# A nanobody against a fish ubiquitin-like protein

Target, a ubiquitin-like domain-containing protein from Percomorphaceae, possibly a single domain of it: MGEIYQVVVQDFTGKKICIDLCHTEEEMQRFTVGQLKEKITEKLPEAAGKLREEIRLTFADKRLEGDTSLLSEYGIHHLSIIWMVTIPVTSHM

Starting binder, a 122-residue nanobody: EVQLQASGGGFVQPGGSLRLSCAASGATFSNSIMGWFRQAPGKEREFVSAIIFLEREVHYYADSVKGRFTISRDNSKNTVYLQMNSLRAEDTATYYCAWGSLYGPGAGYDYWGQGTQVTVSS

Predicted complex (target, then binder):
Amino acid sequence: MGEIYQVVVQDFTGKKICIDLCHTEEEMQRFTVGQLKEKITEKLPEAAGKLREEIRLTFADKRLEGDTSLLSEYGIHHLSIIWMVTIPVTSHM
Amino acid sequence: EVQLQASGGGFVQPGGSLRLSCAASGATFSNSIMGWFRQAPGKEREFVSAIIFLEREVHYYADSVKGRFTISRDNSKNTVYLQMNSLRAEDTATYYCAWGSLYGPGAGYDYWGQGTQVTVSS
Repeated sequence: MGEIYQVVVQDFTGKKICIDLCHTEEEMQRFTVGQLKEKITEKLPEAAGKLREEIRLTFADKRLEGDTSLLSEYGIHHLSIIWMVTIPVTSHM
Repeated sequence: EVQLQASGGGFVQPGGSLRLSCAASGATFSNSIMGWFRQAPGKEREFVSAIIFLEREVHYYADSVKGRFTISRDNSKNTVYLQMNSLRAEDTATYYCAWGSLYGPGAGYDYWGQGTQVTVSS
């Protein structure tokens, strides 16, 4: 079985969701915050079709800012636990 | 340092109401989240409600409490409330409040209050 790189996303309700990212270290080193948000929205039915700015992520003592920033720049690795808050962006206007 | 004091628990008959308070010191109600959780004996802690303090307040409720519980805050105090109406036996639990910053150091709910007991019984 090939390698798989994963992170664990814990939302504000305490639920943990395992997210499959990629299959190589090279891919993991280039994985972005925006790509992580896409993977998360694929796993969450209520988030389908929502804007990515609705998801706020924190790892350790740092907020993950900028969709083009690399996960590796934050020190995120296999099975890192990432804190998530989902915020509706004025979707009822 | 953030300190949280949960209060307002008690004994109540089914269908009754209680209001829980979570007084916070050292916490800010800006770019932050306050959550209510509960744990019954022999069960895992479960999410009840949360209030997020951003440009506007965003309120969240577990499905089991929607329409019965209302989370709010006092504008003049660092206090969050959980108004619990139409209480049922299954709401019996120790209720905990928790606070976390959405910015800066820390991840998730870093600070937890002591519990307050809610018992719903005939």

The site combines hydrophobic target residues (Trp83 and Val85 on a strand, Phe12, Ile87 and Pro88 in loops) with a polar flank of Arg56, Thr58, Asp61 and Arg63. Initially, the binder's Ile33, Phe47, Tyr60 and Tyr109 surround Phe12. Its second binding loop, CDR2, meets Ile87 and Pro88, while CDR3 reaches Val85 and the polar flank.

Every structure and verdict here comes from computational prediction, and none from laboratory measurement. Numbering is sequential along each chain, not by an antibody scheme. Mutations are always in the binder, and each design is made from and compared with the incumbent, the best design so far.

## The CDR3 loop

Design 1, p.Gly108Leu+p.Tyr109Phe, is expected to be a much weaker binder. In the incumbent, Gly108 grazes target Trp83, while Tyr109 lies against target Phe12 and Trp83 and hydrogen-bonds to the Phe12 backbone. The variant has no reliable placement. Phenylalanine lacks the hydroxyl and leucine adds bulk, so either could be responsible.

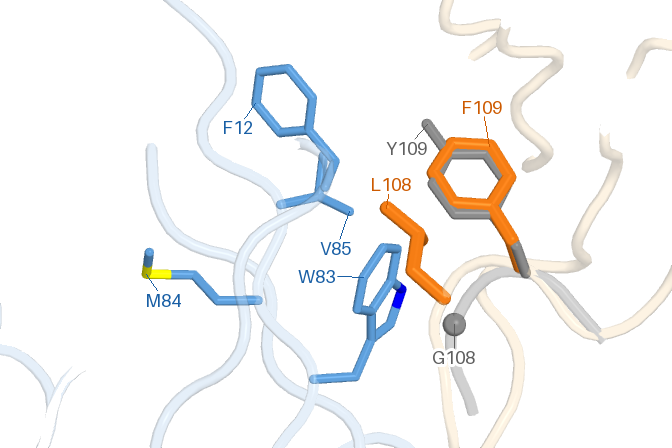
Mutations p.Gly108Leu+p.Tyr109Phe on the earlier pose near target Phe12 and Trp83, with old side chains gray, new ones orange and target residues blue. Here and below, any dashes link polar atoms that lie close in one sampled model; the text follows the consensus of the predictions, so the two can differ.

Design 2, p.Gly104Tyr+p.Ala107Ile, performs about the same in silico and is not kept. Tyr104 only skims target Asp61, as glycine does, and position 107 trades faint contact with target Thr58, Ala60 and Trp83 for faint contact with Ile81. Binder Tyr103 stops packing against target Arg63. Both mutated positions seem peripheral enough to accept bulk.

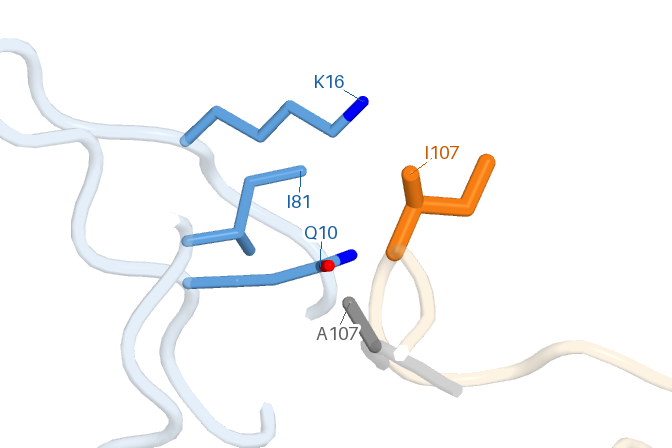
Mutation p.Ala107Ile beside target Gln10, Lys16 and Ile81.

Design 3, p.Gly104Met+p.Pro105Glu+p.Tyr109Arg, is far inferior by the score, and its binding mode is uncertain. The incumbent's Gly104 and Pro105 just brush target Asp61, which a glutamate might repel. Arginine at 109 also puts a flexible, charged chain where a ring meets target Phe12 and Trp83.

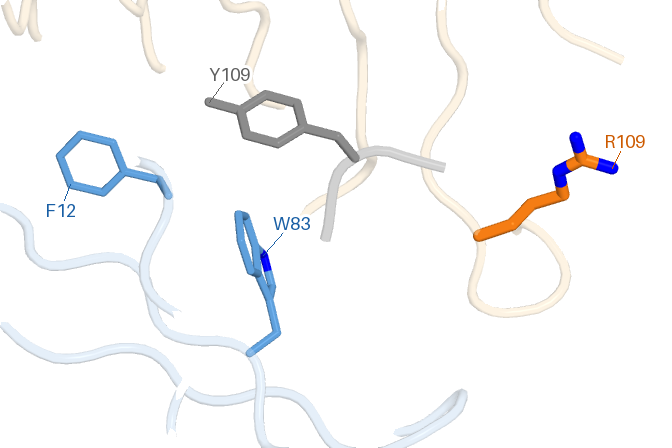
Mutation p.Tyr109Arg on the earlier pose, with target Phe12 and Trp83.

Design 4, p.Pro105Ala+p.Gly108Pro+p.Tyr109Phe, underperforms in silico and yields no dependable pose. The original residues at 105 and 108 contact the target only lightly, but moving a proline can reshape a loop. The hydroxyl of binder Tyr109 is also gone, so the possible causes cannot be separated.

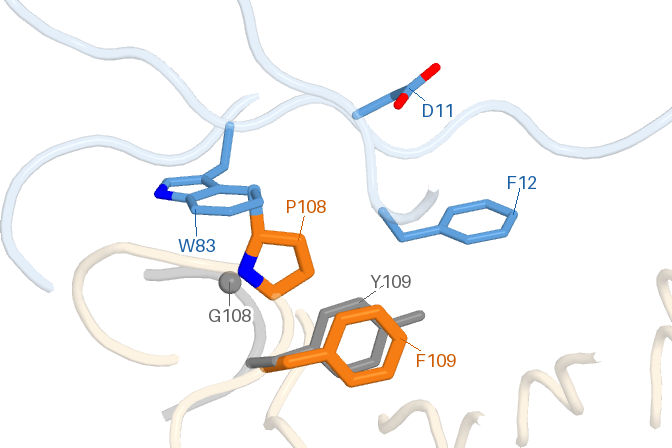
Mutations p.Gly108Pro+p.Tyr109Phe near target Asp11, Phe12 and Trp83.

Design 5, p.Tyr103Leu+p.Gly108Ser+p.Tyr109Glu, is expected to bind far more weakly. The incumbent's Tyr103 hydrogen-bonds to target Arg56 and rests on Arg63, so this variant removes well-engaged tyrosines from separate parts of the site. Its own contacts cannot be assigned with confidence.

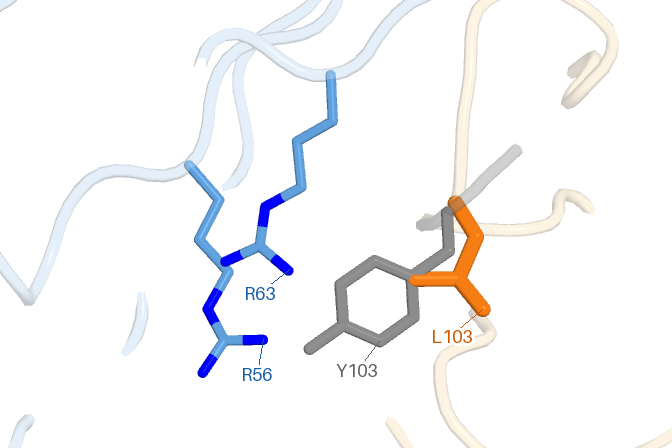
Mutation p.Tyr103Leu on the earlier pose, with target Arg56 and Arg63.

Design 6, p.Tyr109Glu alone, underperforms severely in silico. This mutation is enough to leave the pose unresolved. Glutamate probably fails because it cannot replace the ring against target Phe12 and Trp83, nor donate a hydrogen bond through its charged side chain. The starting binder remains the incumbent.

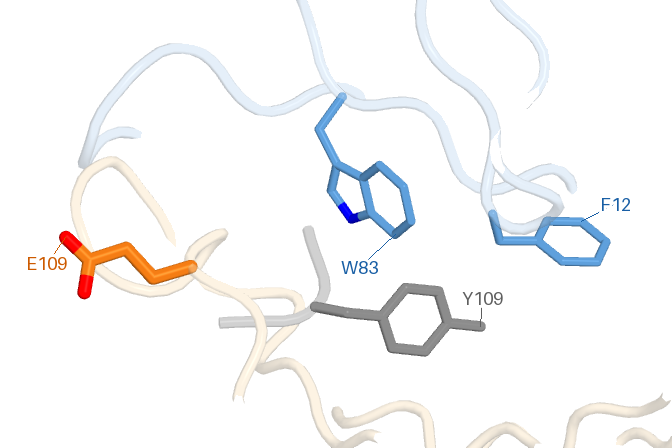
Mutation p.Tyr109Glu on the earlier pose, with target Phe12 and Trp83.

## The polar flank and the Phe12 loop

Design 7, p.Leu54Tyr+p.Pro105Thr, outperforms the incumbent in silico and replaces it. In CDR2, Leu54 packs against target Arg56 and Ile87. Tyr54 keeps these partners, extends to Thr58, Arg63 and Val85, and hydrogen-bonds to Arg63. A ring with a polar tip plausibly suits this mixed surface.

Thr105 also settles against target Ala60, whereas proline only grazes Asp61, so the credit cannot be assigned to either mutation. Elsewhere, binder Asn31 gains a hydrogen bond to target Arg63, and binder Tyr109 loses its packing with target Trp83.

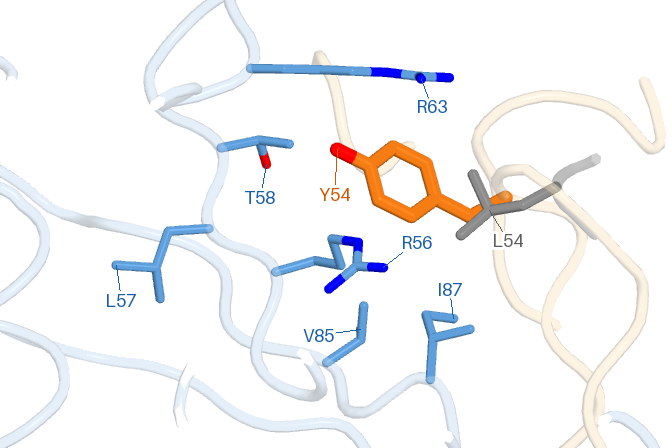
Mutation p.Leu54Tyr among target Arg56, Thr58, Arg63, Val85 and Ile87.

Design 8 applies p.Tyr109Glu to this new incumbent and is far inferior by the score. Here the tyrosine lies against target Phe12 and Gly14 and still bonds to the Phe12 backbone. With glutamate, no trustworthy pose emerges, which suggests that the added contacts elsewhere cannot compensate.

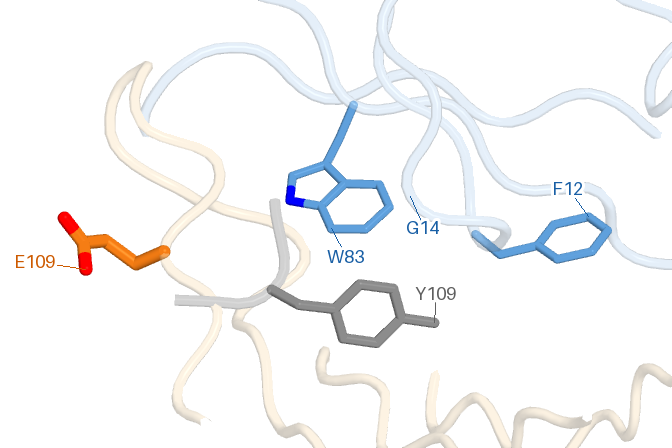
Mutation p.Tyr109Glu on the earlier pose, with target Phe12, Gly14 and Trp83.

Design 9, p.Tyr103Leu alone, is expected to be a stronger binder and becomes the incumbent. Tyr103 by now packs against target Thr58, Asp61 and Arg63 and hydrogen-bonds to Arg63. Leucine gives up that bond but keeps the packing and adds Lys62, while binder Tyr54 lets go of target Ile87.

Even charged residues have nonpolar stems, and a compact side chain may fit among them better. The same mutation appears in design 5, on a different background and alongside the damaging p.Tyr109Glu.

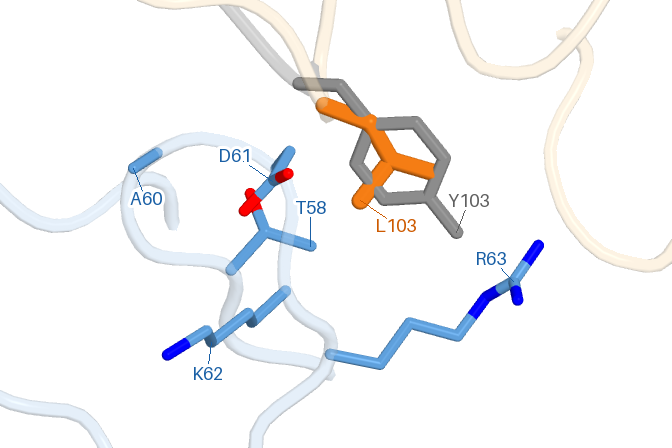
Mutation p.Tyr103Leu against target Thr58, Asp61, Lys62 and Arg63.

Design 10, p.Leu103Gln+p.Tyr109Gly, underperforms by a wide margin in silico, with no settled position on the target. Glutamine makes the contact with the target's polar flank less hydrophobic, and glycine removes the whole side chain lying against target Phe12, Gly14 and Trp83. Earlier results cast suspicion on position 109, but glutamine is not tested alone.

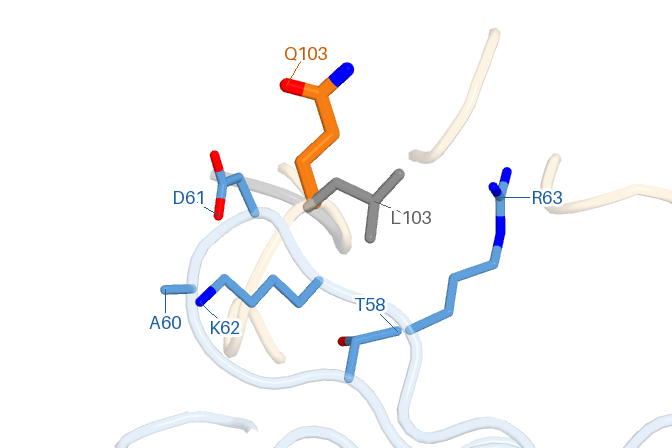
Mutation p.Leu103Gln on the earlier pose, with target Thr58 and Ala60 to Arg63.

## Around the Trp83 strand

Design 11, p.Gly106Pro+p.Gly108Ser, is about level by the score and is set aside. Position 106 has no lasting target contact either way, and Ser108 merely adds Lys16 to glycine's glancing contacts with target Gln10 and Trp83. Binder Phe37 and Ala107 gain packing with target Gly14 and Trp83 respectively, perhaps offset by binder Leu103 leaving target Arg63.

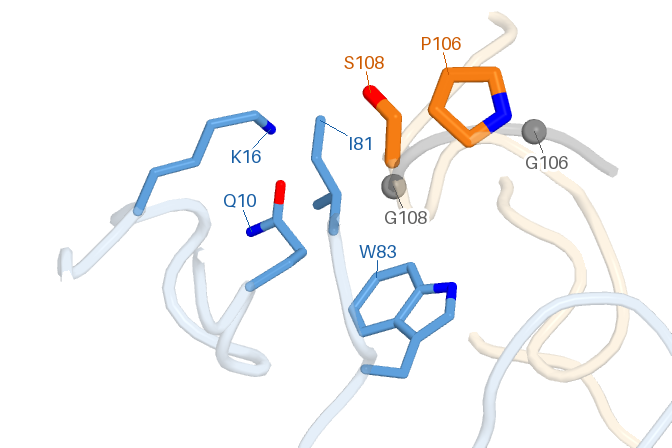
Mutations p.Gly106Pro+p.Gly108Ser near target Gln10, Lys16, Ile81 and Trp83.

Design 12, p.Arg56Gly+p.Ser101Arg+p.Tyr109Phe, is expected to be a far weaker binder and cannot be placed reliably. In the incumbent, binder Arg56 rests on target Ile87 and bonds to the Pro88 backbone, and binder Ser101 bonds through its own backbone to target Trp83. The mutations could disturb these interactions as well as Tyr109's hydrogen bond, leaving the cause open.

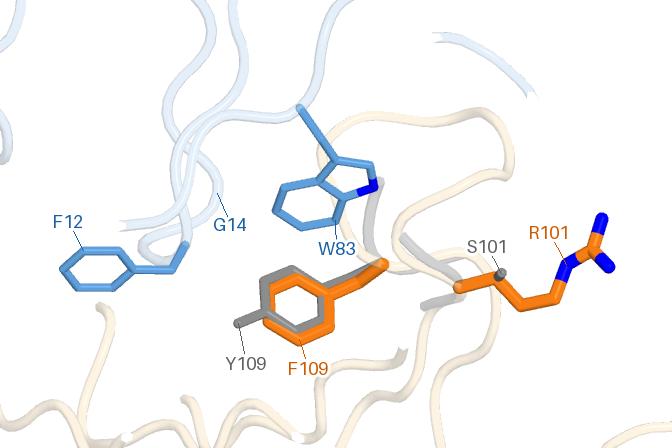
Mutations p.Ser101Arg+p.Tyr109Phe on the earlier pose, with target Phe12, Gly14 and Trp83.

Design 13, p.Ser101Gln+p.Leu102Trp, is inferior by the score. Gln101 loses serine's backbone hydrogen bond to target Trp83 and hardly meets that residue. Trp102 retains leucine's backbone bond to target Thr58 and its Trp83 contact, but packs on Thr58 instead of Val85. Binder Leu103 also parts from target Arg63. The larger side chains may prevent the loop from seating closely.

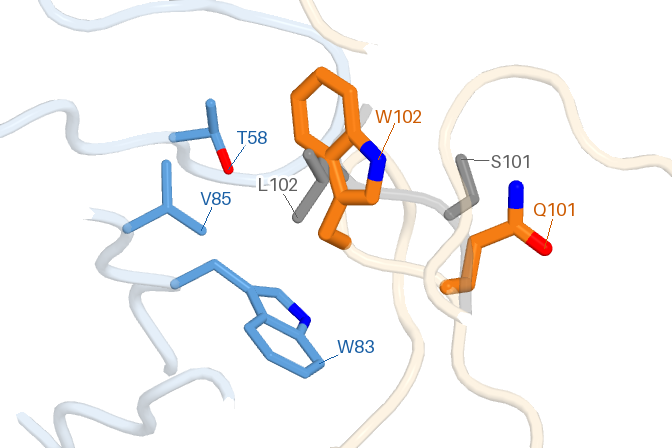
Mutations p.Ser101Gln+p.Leu102Trp beside target Thr58, Trp83 and Val85.

Design 14, p.Ala50Phe, underperforms heavily in silico. In CDR2, Ala50 scarcely reaches target Phe12, whereas the new ring packs against Phe12 and Val85. Other contacts appear too, but binder Ile33, Phe47 and Tyr54 lose their packing with target Trp83, Phe12 and Thr58 respectively. The ring probably crowds its neighbours, so filling an apparent gap disrupts the existing fit.

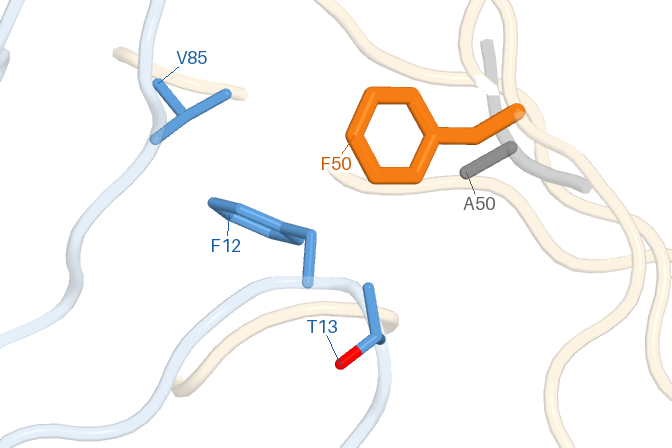
Mutation p.Ala50Phe with target Phe12, Thr13 and Val85.

Design 15, p.Leu103Glu+p.Ala107His+p.Gly108Ser, is much inferior by the score. The binder shifts, and leucine's broad contact with the polar flank shrinks to a slight touch between Glu103 and target Arg63, with no salt bridge. His107 and Ser108 remain marginal, and binder Asn31 loses its bond to target Arg63. Since Ser108 is tolerated in design 11, the other mutations are likelier causes.

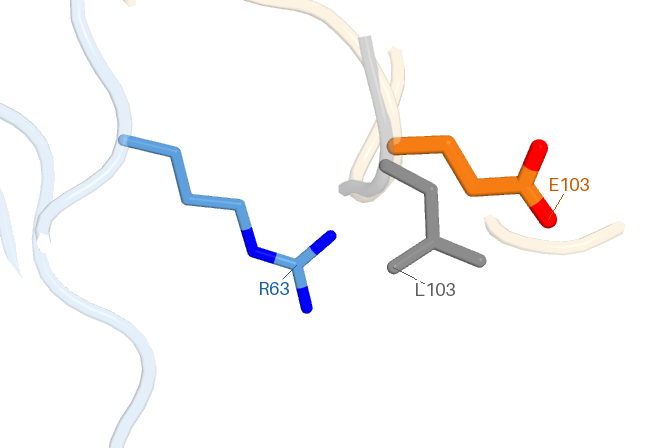
Mutation p.Leu103Glu beside target Arg63, with the old binder laid onto the new pose.

## CDR1, CDR2 and the hydrophobic face

Design 16, p.Thr28Ser+p.Ile52Leu+p.Gly106Pro, is superior by the score and takes over as incumbent. Ile52 packs against target Val85, and leucine, branching farther from the backbone, also reaches Ile87. Positions 28 and 106 stay clear of the target. Binder Glu55 gains contact with target Ile87, and the Phe37 and Ala107 contacts of design 11 return, hinting that Pro106 shapes the loop. No mutation is isolated here.

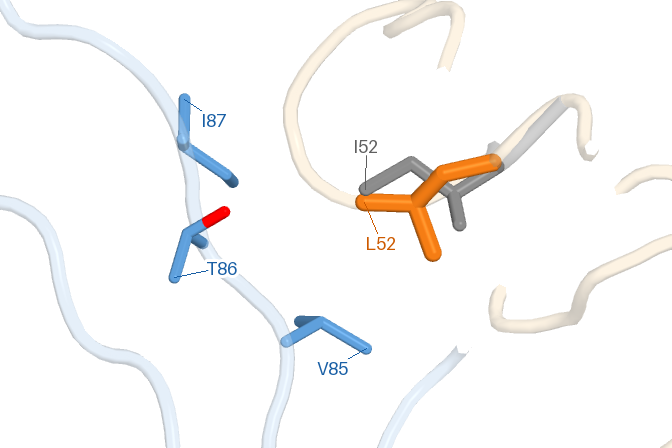
Mutation p.Ile52Leu against target Val85, Thr86 and Ile87.

Design 17, p.Asn31Ser+p.Ile33Met+p.Gly108Leu, is expected to bind much more weakly. Ser31 preserves the hydrogen bond to target Arg63. Met33 keeps isoleucine's contact with target Phe12 but exchanges Trp83 for Val85, while Leu108 presses on Phe12 and Trp83, far exceeding glycine's light touch. Binder Ser101 loses its backbone bond to target Trp83, suggesting that the altered packing displaces CDR3.

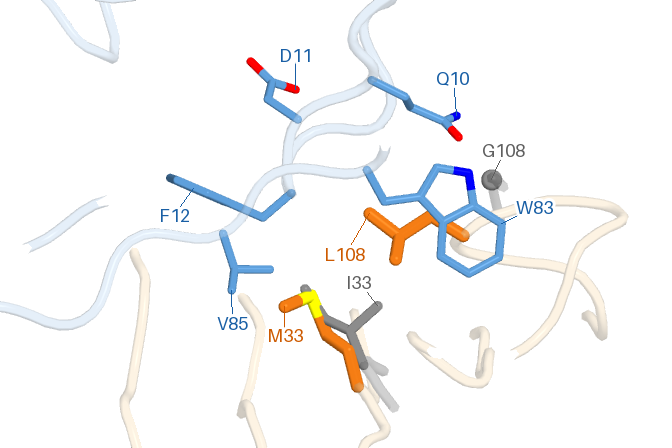
Mutations p.Ile33Met+p.Gly108Leu near target Phe12, Trp83 and Val85.

## The assembled interface

The best design overall is design 16, carrying p.Thr28Ser+p.Ile52Leu+p.Leu54Tyr+p.Tyr103Leu+p.Pro105Thr+p.Gly106Pro. It far outperforms the start in silico, and its interface is predicted with confidence.

Final binder: EVQLQASGGGFVQPGGSLRLSCAASGASFSNSIMGWFRQAPGKEREFVSAILFYEREVHYYADSVKGRFTISRDNSKNTVYLQMNSLRAEDTATYYCAWGSLLGTPAGYDYWGQGTQVTVSS

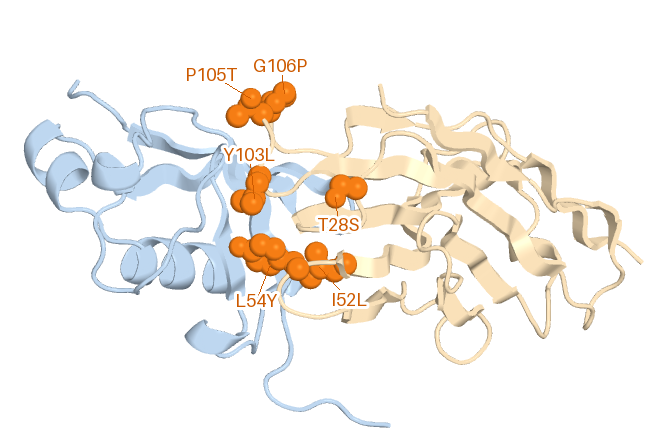
The final complex, with the target pale blue, the binder pale orange and side chains that differ from the start as orange spheres.

## What the target asks of a binder

Around target Phe12, the predictions favor the existing aromatic and aliphatic lining of binder Ile33, Phe47, Tyr60 and especially Tyr109, with Phe37 against target Thr13 and Gly14. Every design replacing Tyr109 fares worse, although only glutamate is tested alone.

Along target Trp83 and Val85, they favor binder Ser101 and Leu102, whose backbones hydrogen-bond to target Trp83 and Thr58. Binder Leu52, Glu55, Arg56 and Val58 cover target Ile87, and Glu55 also forms a salt bridge with target Arg56. On the polar flank, the predictions prefer hydrophobic leucine at binder position 103 and, with less certain individual credit, aromatic tyrosine at 54.

They argue against charge at 109 and a large ring at 50. On the evidence of combined mutations, they also discourage glutamine or glutamate at 103, enlargement of 101 and 102, and leucine or proline at 108, where small residues are tolerated. Added bulk appears useful only where it leaves the existing packing and backbone hydrogen bonds in place.